# Side-chain changes in a minibinder against a RhuM family protein

A tryptophan, with a phenylalanine and several leucines and valines for company, marks a largely helical site on a bacterial virulence RhuM family protein. A 69-residue minibinder is modelled against this site. All structures and effects on binding described here come from evaluating computer-generated complexes, and none has been measured.

Target sequence: MPRCNKLLFATAGHTAAELVVQRADPNSPNMSLTHWSGSRVRKHDVVIAKNYLTEDEIDTLNRLVVIFLEQAELRVKQRHDLTLDFWRQHVDGMLAFNGQAVLQNSGSVSHDNMVSIAHARYETFDDQRRAAEATEADAADLQEIEFLGKRVERQTKITAAAKPTKKTPKGKNA

Starting binder sequence: MSPFRRDFAHAVRIVQRASDVLSDDELEDFIRILVMLLAVARGAEDDPEAYRAIRRRLREAVRRHRRRR

Co-folded model of the target and the binder:
């Protein structure tokens, strides 16, 4: 099942699970994600290792996939041996030729442990985000209310100086 | 077009061409390799459902190609 960590390891030096656990930081903007869909990071985004890759790492990963696809197409045209073992060695050989590290094991973090850790950090992050947005909204509302109050005070002074009009009810609701 | 969609479309073309020259056993091995690459490209390398979905779509692409022959 965990068969394709080789390309990610070659790109970032970690398995998918290791990468998420190392980079997911609830105290960083967007939980340190570099990519997500929509206006904000969601719970399902934070368990995907690719979403934590830098632009350079993403470029490298995309290039390795394209290189493999082009080399595979050439081998098919040449009708060379196309066993599963050949294709596995081809990936390893491509990585070694380009000076990339080749993954030799399954890594130190299970997928289930990674998901549990990432979700817990997301809940912390999301709670902090909601609290900060509420605080910012409250501050903006208070500034607007104070600004409007100063305008009303100026208008009341101008109106009172011009002529008094009926006043009801004053002093009940503010 | 997203990079994943582009890579998937490329893999479809390659697997269809490969189906013209590979035995069924060789083709299945080739599909397994493509599925692994595409799962990584999608960020779904630890998701068994993503593997199955990608494999199914590649096999369907081969079936469509063979009907046109």
């Amino acid at each position: 099942m965990p068969r394709c960590n080789k390309l990610l390891f070659a790109t970032a030096g970690h398995t998918a699970a290791e990468l998420v656990v190392q980079r997911a930081d609830p105290n960083s903007p967007n939980m340190s994600l570099t990519h997500w869909s929509g206006s904000r990071v969601r719970k399902h985004d934070v368990v995907i290792a690719k979403n934590y890759l830098t632009e350079d790492e993403i470029d490298t990963l995309n290039r390795l996939v394209v290189i493999f696809l082009e080399q595979a197409e050439l081998r098919v045209k040449q009708r060379h041996d196309l066993t599963l073992d050949f294709w596995r060695q081809h990936v390893d050989g491509m990585l070694a030729f380009n000076g990339q590290a080749v993954l030799q094991n399954s890594g130190s973090v299970s997928h289930d442990n990674m998901v549990s850790i990432a979700h817990a950090r997301y809940e912390t992050f999301d709670d902090q985000r909601r609290a900060a947005e509420a605080t910012e909204a409250d501050a903006a509302d208070l500034q607007e209310i104070e600004f409007l109050g100063k305008r009303v005070e100026r208008q009341t002074k101008i109106t009172a100086a011009a002529k008094p009009t009926k006043k009801t009810p004053k002093g009940k609701n503010a | 077009m997203s990079p994943f969609r582009r890579d998937f479309a490329h893999a479809v073309r390659i697997v269809q061409r490969a189906s013209d020259v590979l035995s069924d056993d060789e083709l299945e091995d080739f599909i397994r390799i493509l599925v692994m690459l595409l799962a990584v490209a999608r960020g779904a390398e630890d998701d068994p459902e993503a593997y199955r979905a990608i494999r199914r779509r590649l096999r369907e692409a081969v079936r469509r190609h063979r009907r046109r022959r």

The binder's first helix runs along target Val65, Leu69, Glu73 and Val76, while its second covers target Phe68, Leu84 and Trp87. Each round modifies the reference, meaning the best design so far, and is compared with it.

## Round 1: Ala11Ser, Asp29Glu, Arg32His and Glu45Asp

Of these four binder residues, only Asp29 in the second helix rests firmly on the target, at Leu84. Ala11 grazes target Leu69, Arg32 grazes Leu84, and the loop residue Glu45 just reaches target Cys4, Leu8 and Ala16. Predicted affinity is essentially unchanged, and the starting design remains the reference. His32 now brushes target Pro2 and the other contacts persist, suggesting that mild changes at mostly peripheral positions are tolerated.

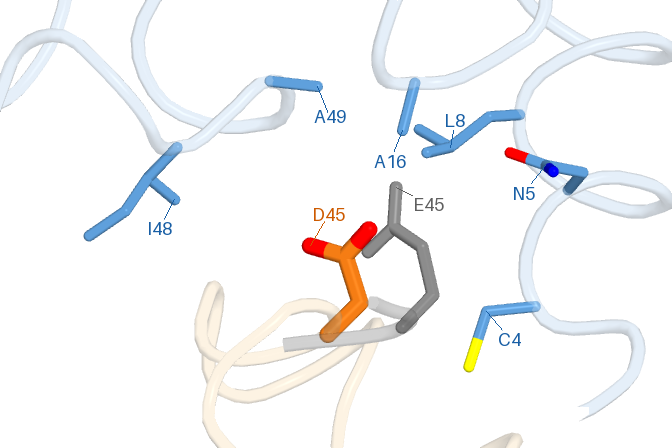
Glu45Asp, with the old side chain in gray, the new one in orange, and target residues including Cys4, Leu8 and Ala16 in blue. Only one of the repeated predictions is pictured each time, with dashes for its possible hydrogen bonds; a bond that most other predictions lack is treated as absent in the text.

## Round 2: Asp29Leu

Binder Asp29, lying against target Leu84, becomes a leucine. Predicted affinity falls sharply, and the change is dropped. The variant cannot be placed reliably on the target, so no contacts explain the loss. Since glutamate is tolerated here, the position may need a polar or acidic group despite its hydrophobic neighbour.

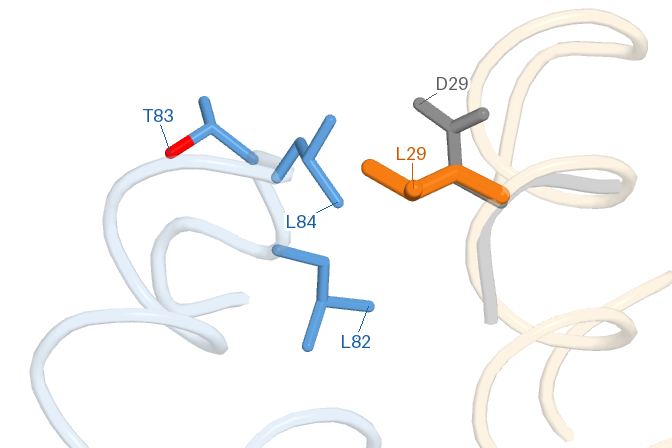
Asp29Leu beside target Leu82, Thr83 and Leu84.

## Round 3: Leu37Lys and Ala41Val

In the second helix, Leu37 contacts target Phe68, and the backbone of Ala41 hydrogen-bonds to target Lys50. Replacing them with lysine and valine gives a much poorer predicted binder, which is set aside. Its binding mode is uncertain. Lysine may bury a charge against hydrophobic surface, or valine may crowd a close backbone approach.

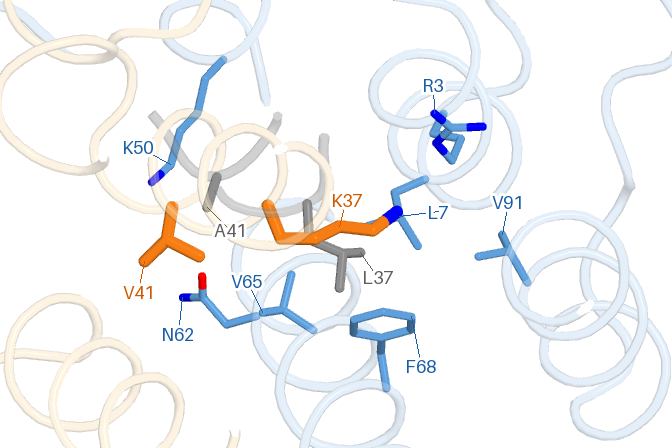
Leu37Lys and Ala41Val among target residues including Lys50, Val65 and Phe68.

## Round 4: His10Asp and Asp46Ala

Aspartate replaces His10, which lies over target Leu69 and Glu70, and alanine replaces the loop residue Asp46, which meets target His111. The predicted effect is strongly negative, and neither is kept. Without a trustworthy model of the complex, repulsion from the target's glutamates and loss of the loop contact both remain conjectures.

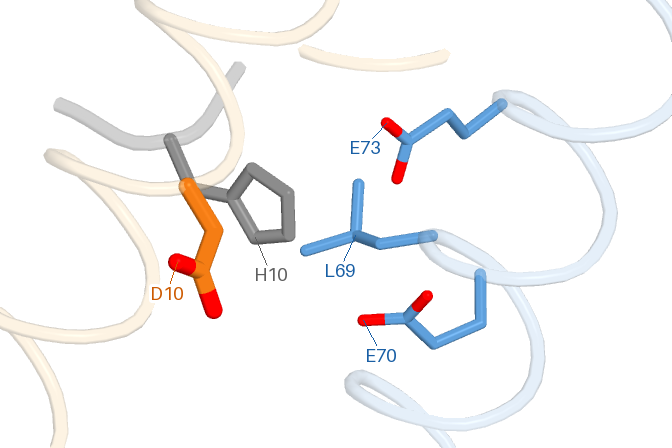
His10Asp with target Leu69, Glu70 and Glu73.

## Round 5: Pro3Asp and His10Arg

Binder His10, on target Leu69 and Glu70, now becomes arginine, while Pro3, which skims target Asn62, becomes aspartate. The pair is expected to reduce affinity, so the reference stands. Again no dependable arrangement emerges. Arginine ought to complement the acidic surroundings, so histidine's shape may matter, although Pro3Asp could equally be responsible.

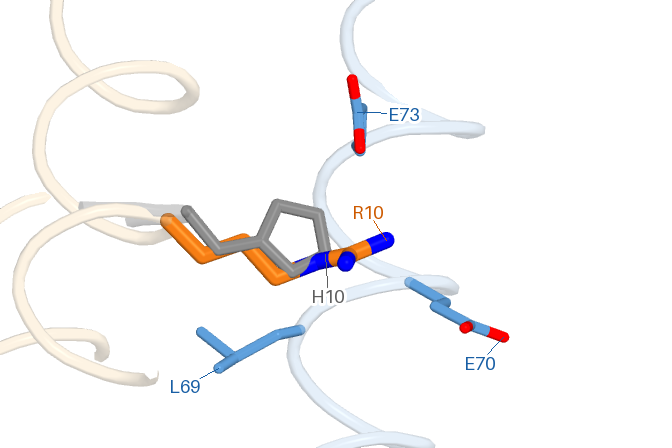
His10Arg with target Leu69, Glu70 and Glu73.

## Round 6: Glu45Trp and Asp46Val

Two acidic loop residues turn hydrophobic: Glu45, in glancing contact with target Cys4, Leu8 and Ala16, and Asp46, against target His111. Predicted affinity drops steeply, and both changes are discarded. The new contacts cannot be assigned with confidence. Round 4 also removes Asp46, which hints that it matters, but neither round isolates it.

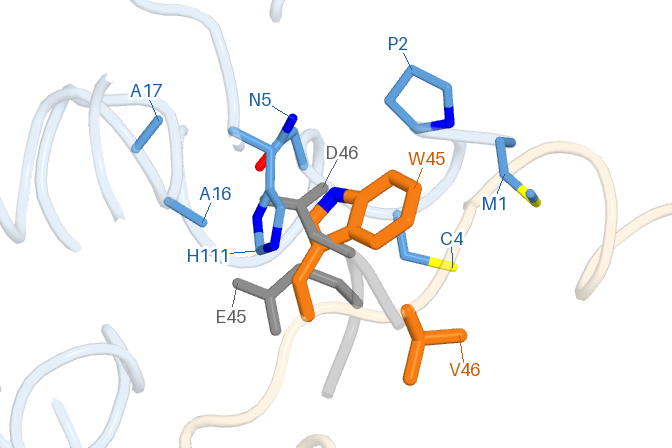
Asp46Val and Glu45Trp, superposed on the earlier design's pose, near target Cys4, Ala16 and His111.

## Round 7: Asp7Gln and Glu26Arg

Asp7 in the first helix, which sits on target Val65 and Leu69, becomes glutamine. Glu26 in the second, which has no lasting partner, becomes arginine. The predicted effect is strongly positive, and this variant becomes the reference. Gln7 keeps the same neighbours, and Arg26 forms a salt bridge with target Asp81. Removing a charge from hydrophobic surface and reversing one near an acid could both contribute.

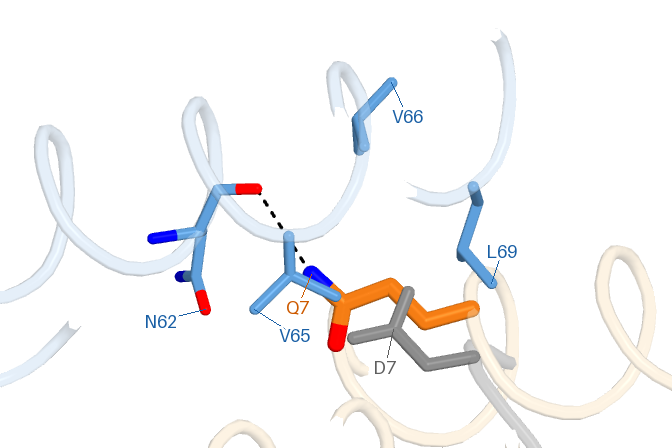
Asp7Gln against target Asn62, Val65, Val66 and Leu69.

## Round 8: Phe4Glu

Glutamate replaces Phe4, an early first-helix residue that makes no consistent contact with the target. Predicted affinity rises, and the change is carried forward. Glu4 forms a salt bridge with target Lys50, which probably outweighs binder Val40 losing touch with target Leu7 and Leu61.

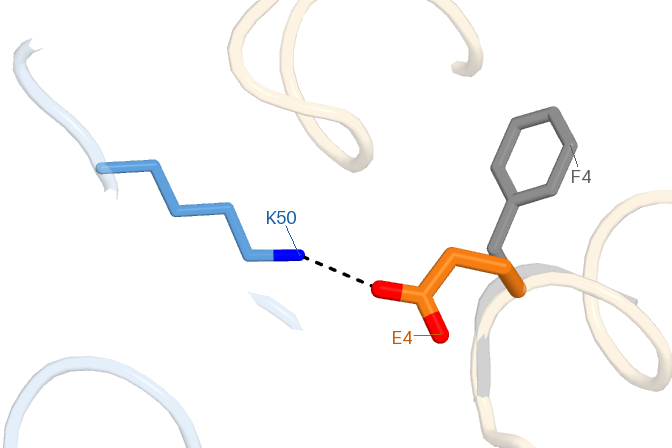
Phe4Glu and target Lys50.

## Round 9: Arg17Lys

Binder Arg17, which pairs with target Glu73 while lying close to the like-charged target Lys77, becomes lysine. The predicted effect is neutral, and arginine stays. Lys17 preserves the salt bridge without the close approach to Lys77, so either positive side chain appears to serve.

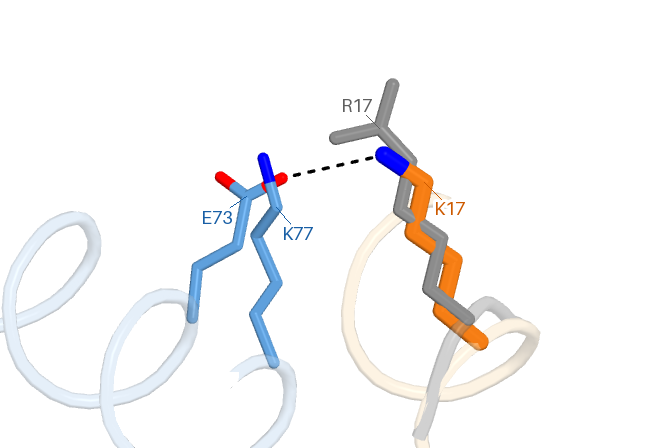
Arg17Lys with target Glu73 and Lys77.

## Round 10: Gln7Val and Phe30Ile

In the current reference, Gln7 hydrogen-bonds to target Asn62 and touches Val65, while binder Phe30 covers target Ala72, Val76 and Leu82. Substituting valine and isoleucine leaves predicted affinity about level, and neither is adopted. Val7 contacts target Val65 and Leu69, and Ile30 retains Val76 and Leu82. Added packing by binder Arg17 and Asp29 may offset the lost hydrogen bonds, including one from Asp46 to target His111.

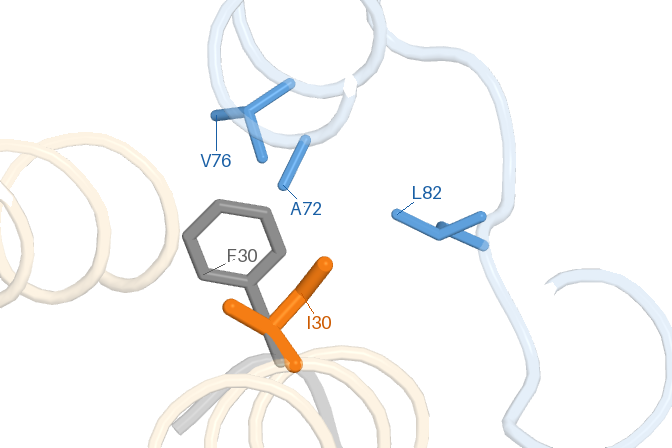
Phe30Ile beside target Ala72, Val76 and Leu82.

## Round 11: Ile14Thr

Ile14, spanning target Leu69 and Glu73 from the first helix, gives way to the smaller, more polar threonine. The variant is a comparable predicted binder, so isoleucine remains. Thr14 reaches only Glu73, implying that this position's contact with Leu69 contributes little.

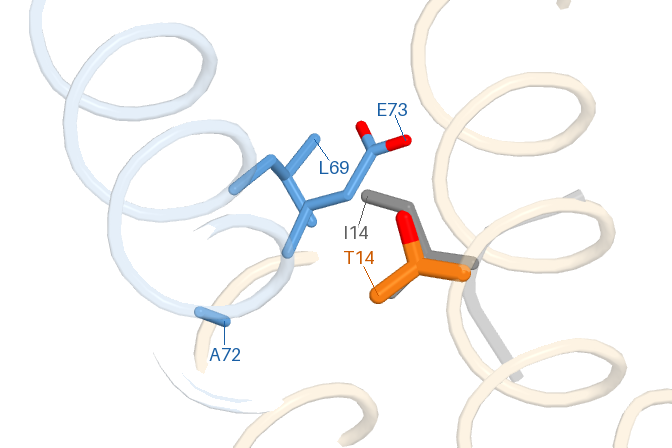
Ile14Thr with target Leu69, Ala72 and Glu73.

## Round 12: Val21Leu and Pro48Trp

Leucine replaces Val21, which lightly touches target Val76 and Arg79, and tryptophan replaces Pro48, which lies off the interface in the third helix. Predicted affinity hardly moves, and the reference is retained. Leu21 settles against Val76, apparently to little benefit, while Trp48 finds no stable partner.

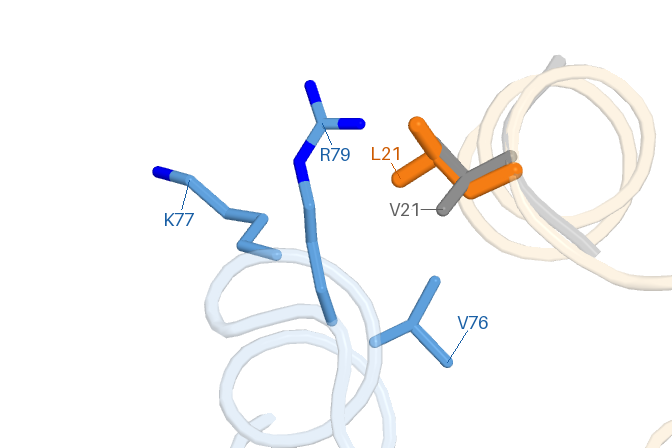
Val21Leu near target Val76, Lys77 and Arg79.

## Round 13: Arg5Asp, Gln7Met, Phe30Leu and Leu37Val

Binder Arg5 has no regular contact, but the other three positions are in the interface. Gln7 meets target Asn62 and Val65, Phe30 meets target Ala72, Val76 and Leu82, and Leu37 meets target Phe68, Leu69 and Trp87. Together the four changes are expected to enhance affinity, and all enter the reference.

Met7 extends across target Asn62, Val65 and Leu69, Leu30 lies on Trp87, and Val37 fits against target Leu7, Val65 and Phe68. Binder Arg17, Val21 and Asp29 gain packing on target Lys77, Arg79 and Thr83 respectively, while binder Ile33 parts from Leu82 and Leu84. Smaller hydrophobic side chains may let the helices seat differently, though no single change can be credited.

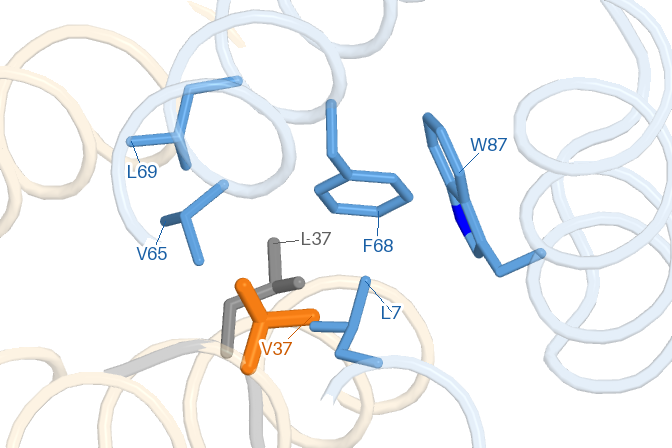
Leu37Val among target Leu7, Val65, Phe68, Leu69 and Trp87.

## Round 14: Glu4Asp, Leu30Arg, Val37Ile and Glu45Asp

Two binder glutamates are shortened: Glu4, paired with target Lys50, and Glu45, against target Ala16. Leu30, on target Trp87, becomes arginine, and Val37, on target Leu7, Val65 and Phe68, becomes isoleucine. The result is a far poorer predicted binder and is not kept.

Asp4 holds the salt bridge, Asp45 only grazes Ala16, and Ile37 remains among hydrophobic residues. Arg30 lies along target Val76 and Leu82 and hydrogen-bonds to the backbone of target His80. Meanwhile binder Arg26 and Asp29 leave target Thr83, and Asp29 loses its hydrogen bond to the Leu84 backbone. A charge intruding on hydrophobic surface at position 30 is a plausible cause, but it is not tested alone.

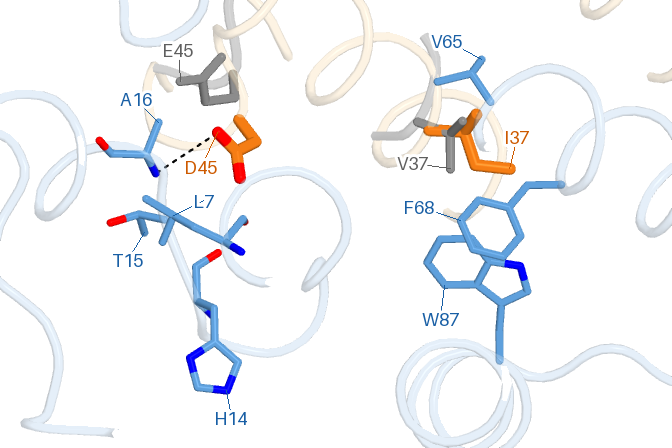
Val37Ile and Glu45Asp with target residues including Ala16, Val65, Phe68 and Trp87.

## Round 15: Val21Trp and Tyr51Asp

Val21, now against target Arg79, becomes tryptophan. Tyr51 in the third helix, which rests on target Met1 and hydrogen-bonds to the backbone of Pro2, becomes aspartate. Predicted affinity falls, leaving the reference in place. Trp21 contacts target Val76 and Arg79 and bonds to the Val76 backbone, and Asp51 pairs with target Arg3. These gains may fail to repay the loss of the tyrosine's contacts, of binder Asp29's hold on target Thr83 and the Leu84 backbone, and of binder Arg32's contact with Leu84.

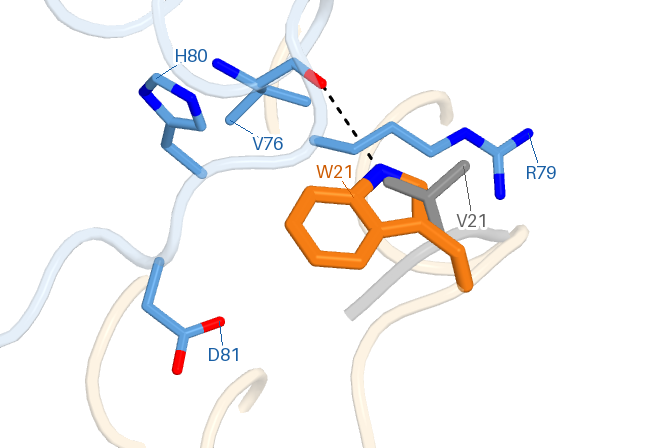
Val21Trp beside target Val76, Arg79, His80 and Asp81.

## The combined changes

The best design overall is that of round 13, which differs from the start by Phe4Glu, Arg5Asp, Asp7Met, Glu26Arg, Phe30Leu and Leu37Val. Its predicted affinity is far above that of the starting design, and its interface is modelled with confidence.

Final binder sequence: MSPEDRMFAHAVRIVQRASDVLSDDRLEDLIRILVMVLAVARGAEDDPEAYRAIRRRLREAVRRHRRRR

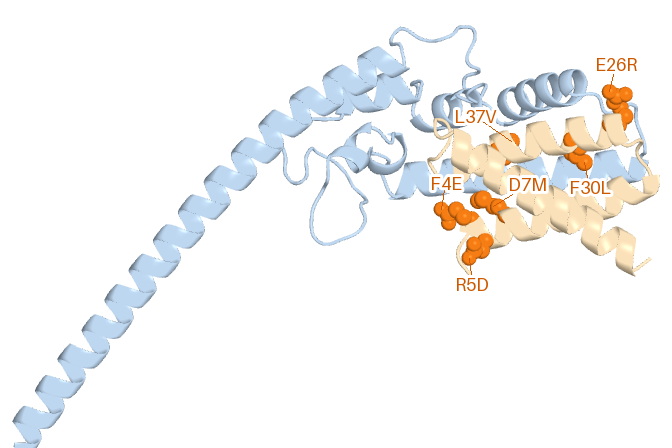
The final complex, with the target in pale blue, the binder in pale orange, and side chains that differ from the start as orange spheres.

## What the target asks of a binder

The predictions favor a hydrophobic centre, with aliphatic residues at binder positions 30, 33, 37 and 40 covering target Trp87, Phe68, Val65 and Leu7. Binder position 7 appears to suit an uncharged side chain such as methionine, glutamine or valine, and position 14 accepts isoleucine or threonine.

Around this centre they favor complementary charges: an acid at position 4 for target Lys50, the only gain traced to a single change, and arginine or lysine at 17 for target Glu73. Arginine at 26 accompanies a large predicted gain, although in the final model it lies on target Leu82 and Thr83 without its earlier salt bridge.

The predictions also favor keeping an acid at 29 and, on evidence from combined changes only, binder His10, Ala41, Asp46 and Tyr51. They argue against leucine at 29 and, less directly, against positive charges at 30 or 37 and changes that draw binder Asp29 away from the backbone of target Leu84.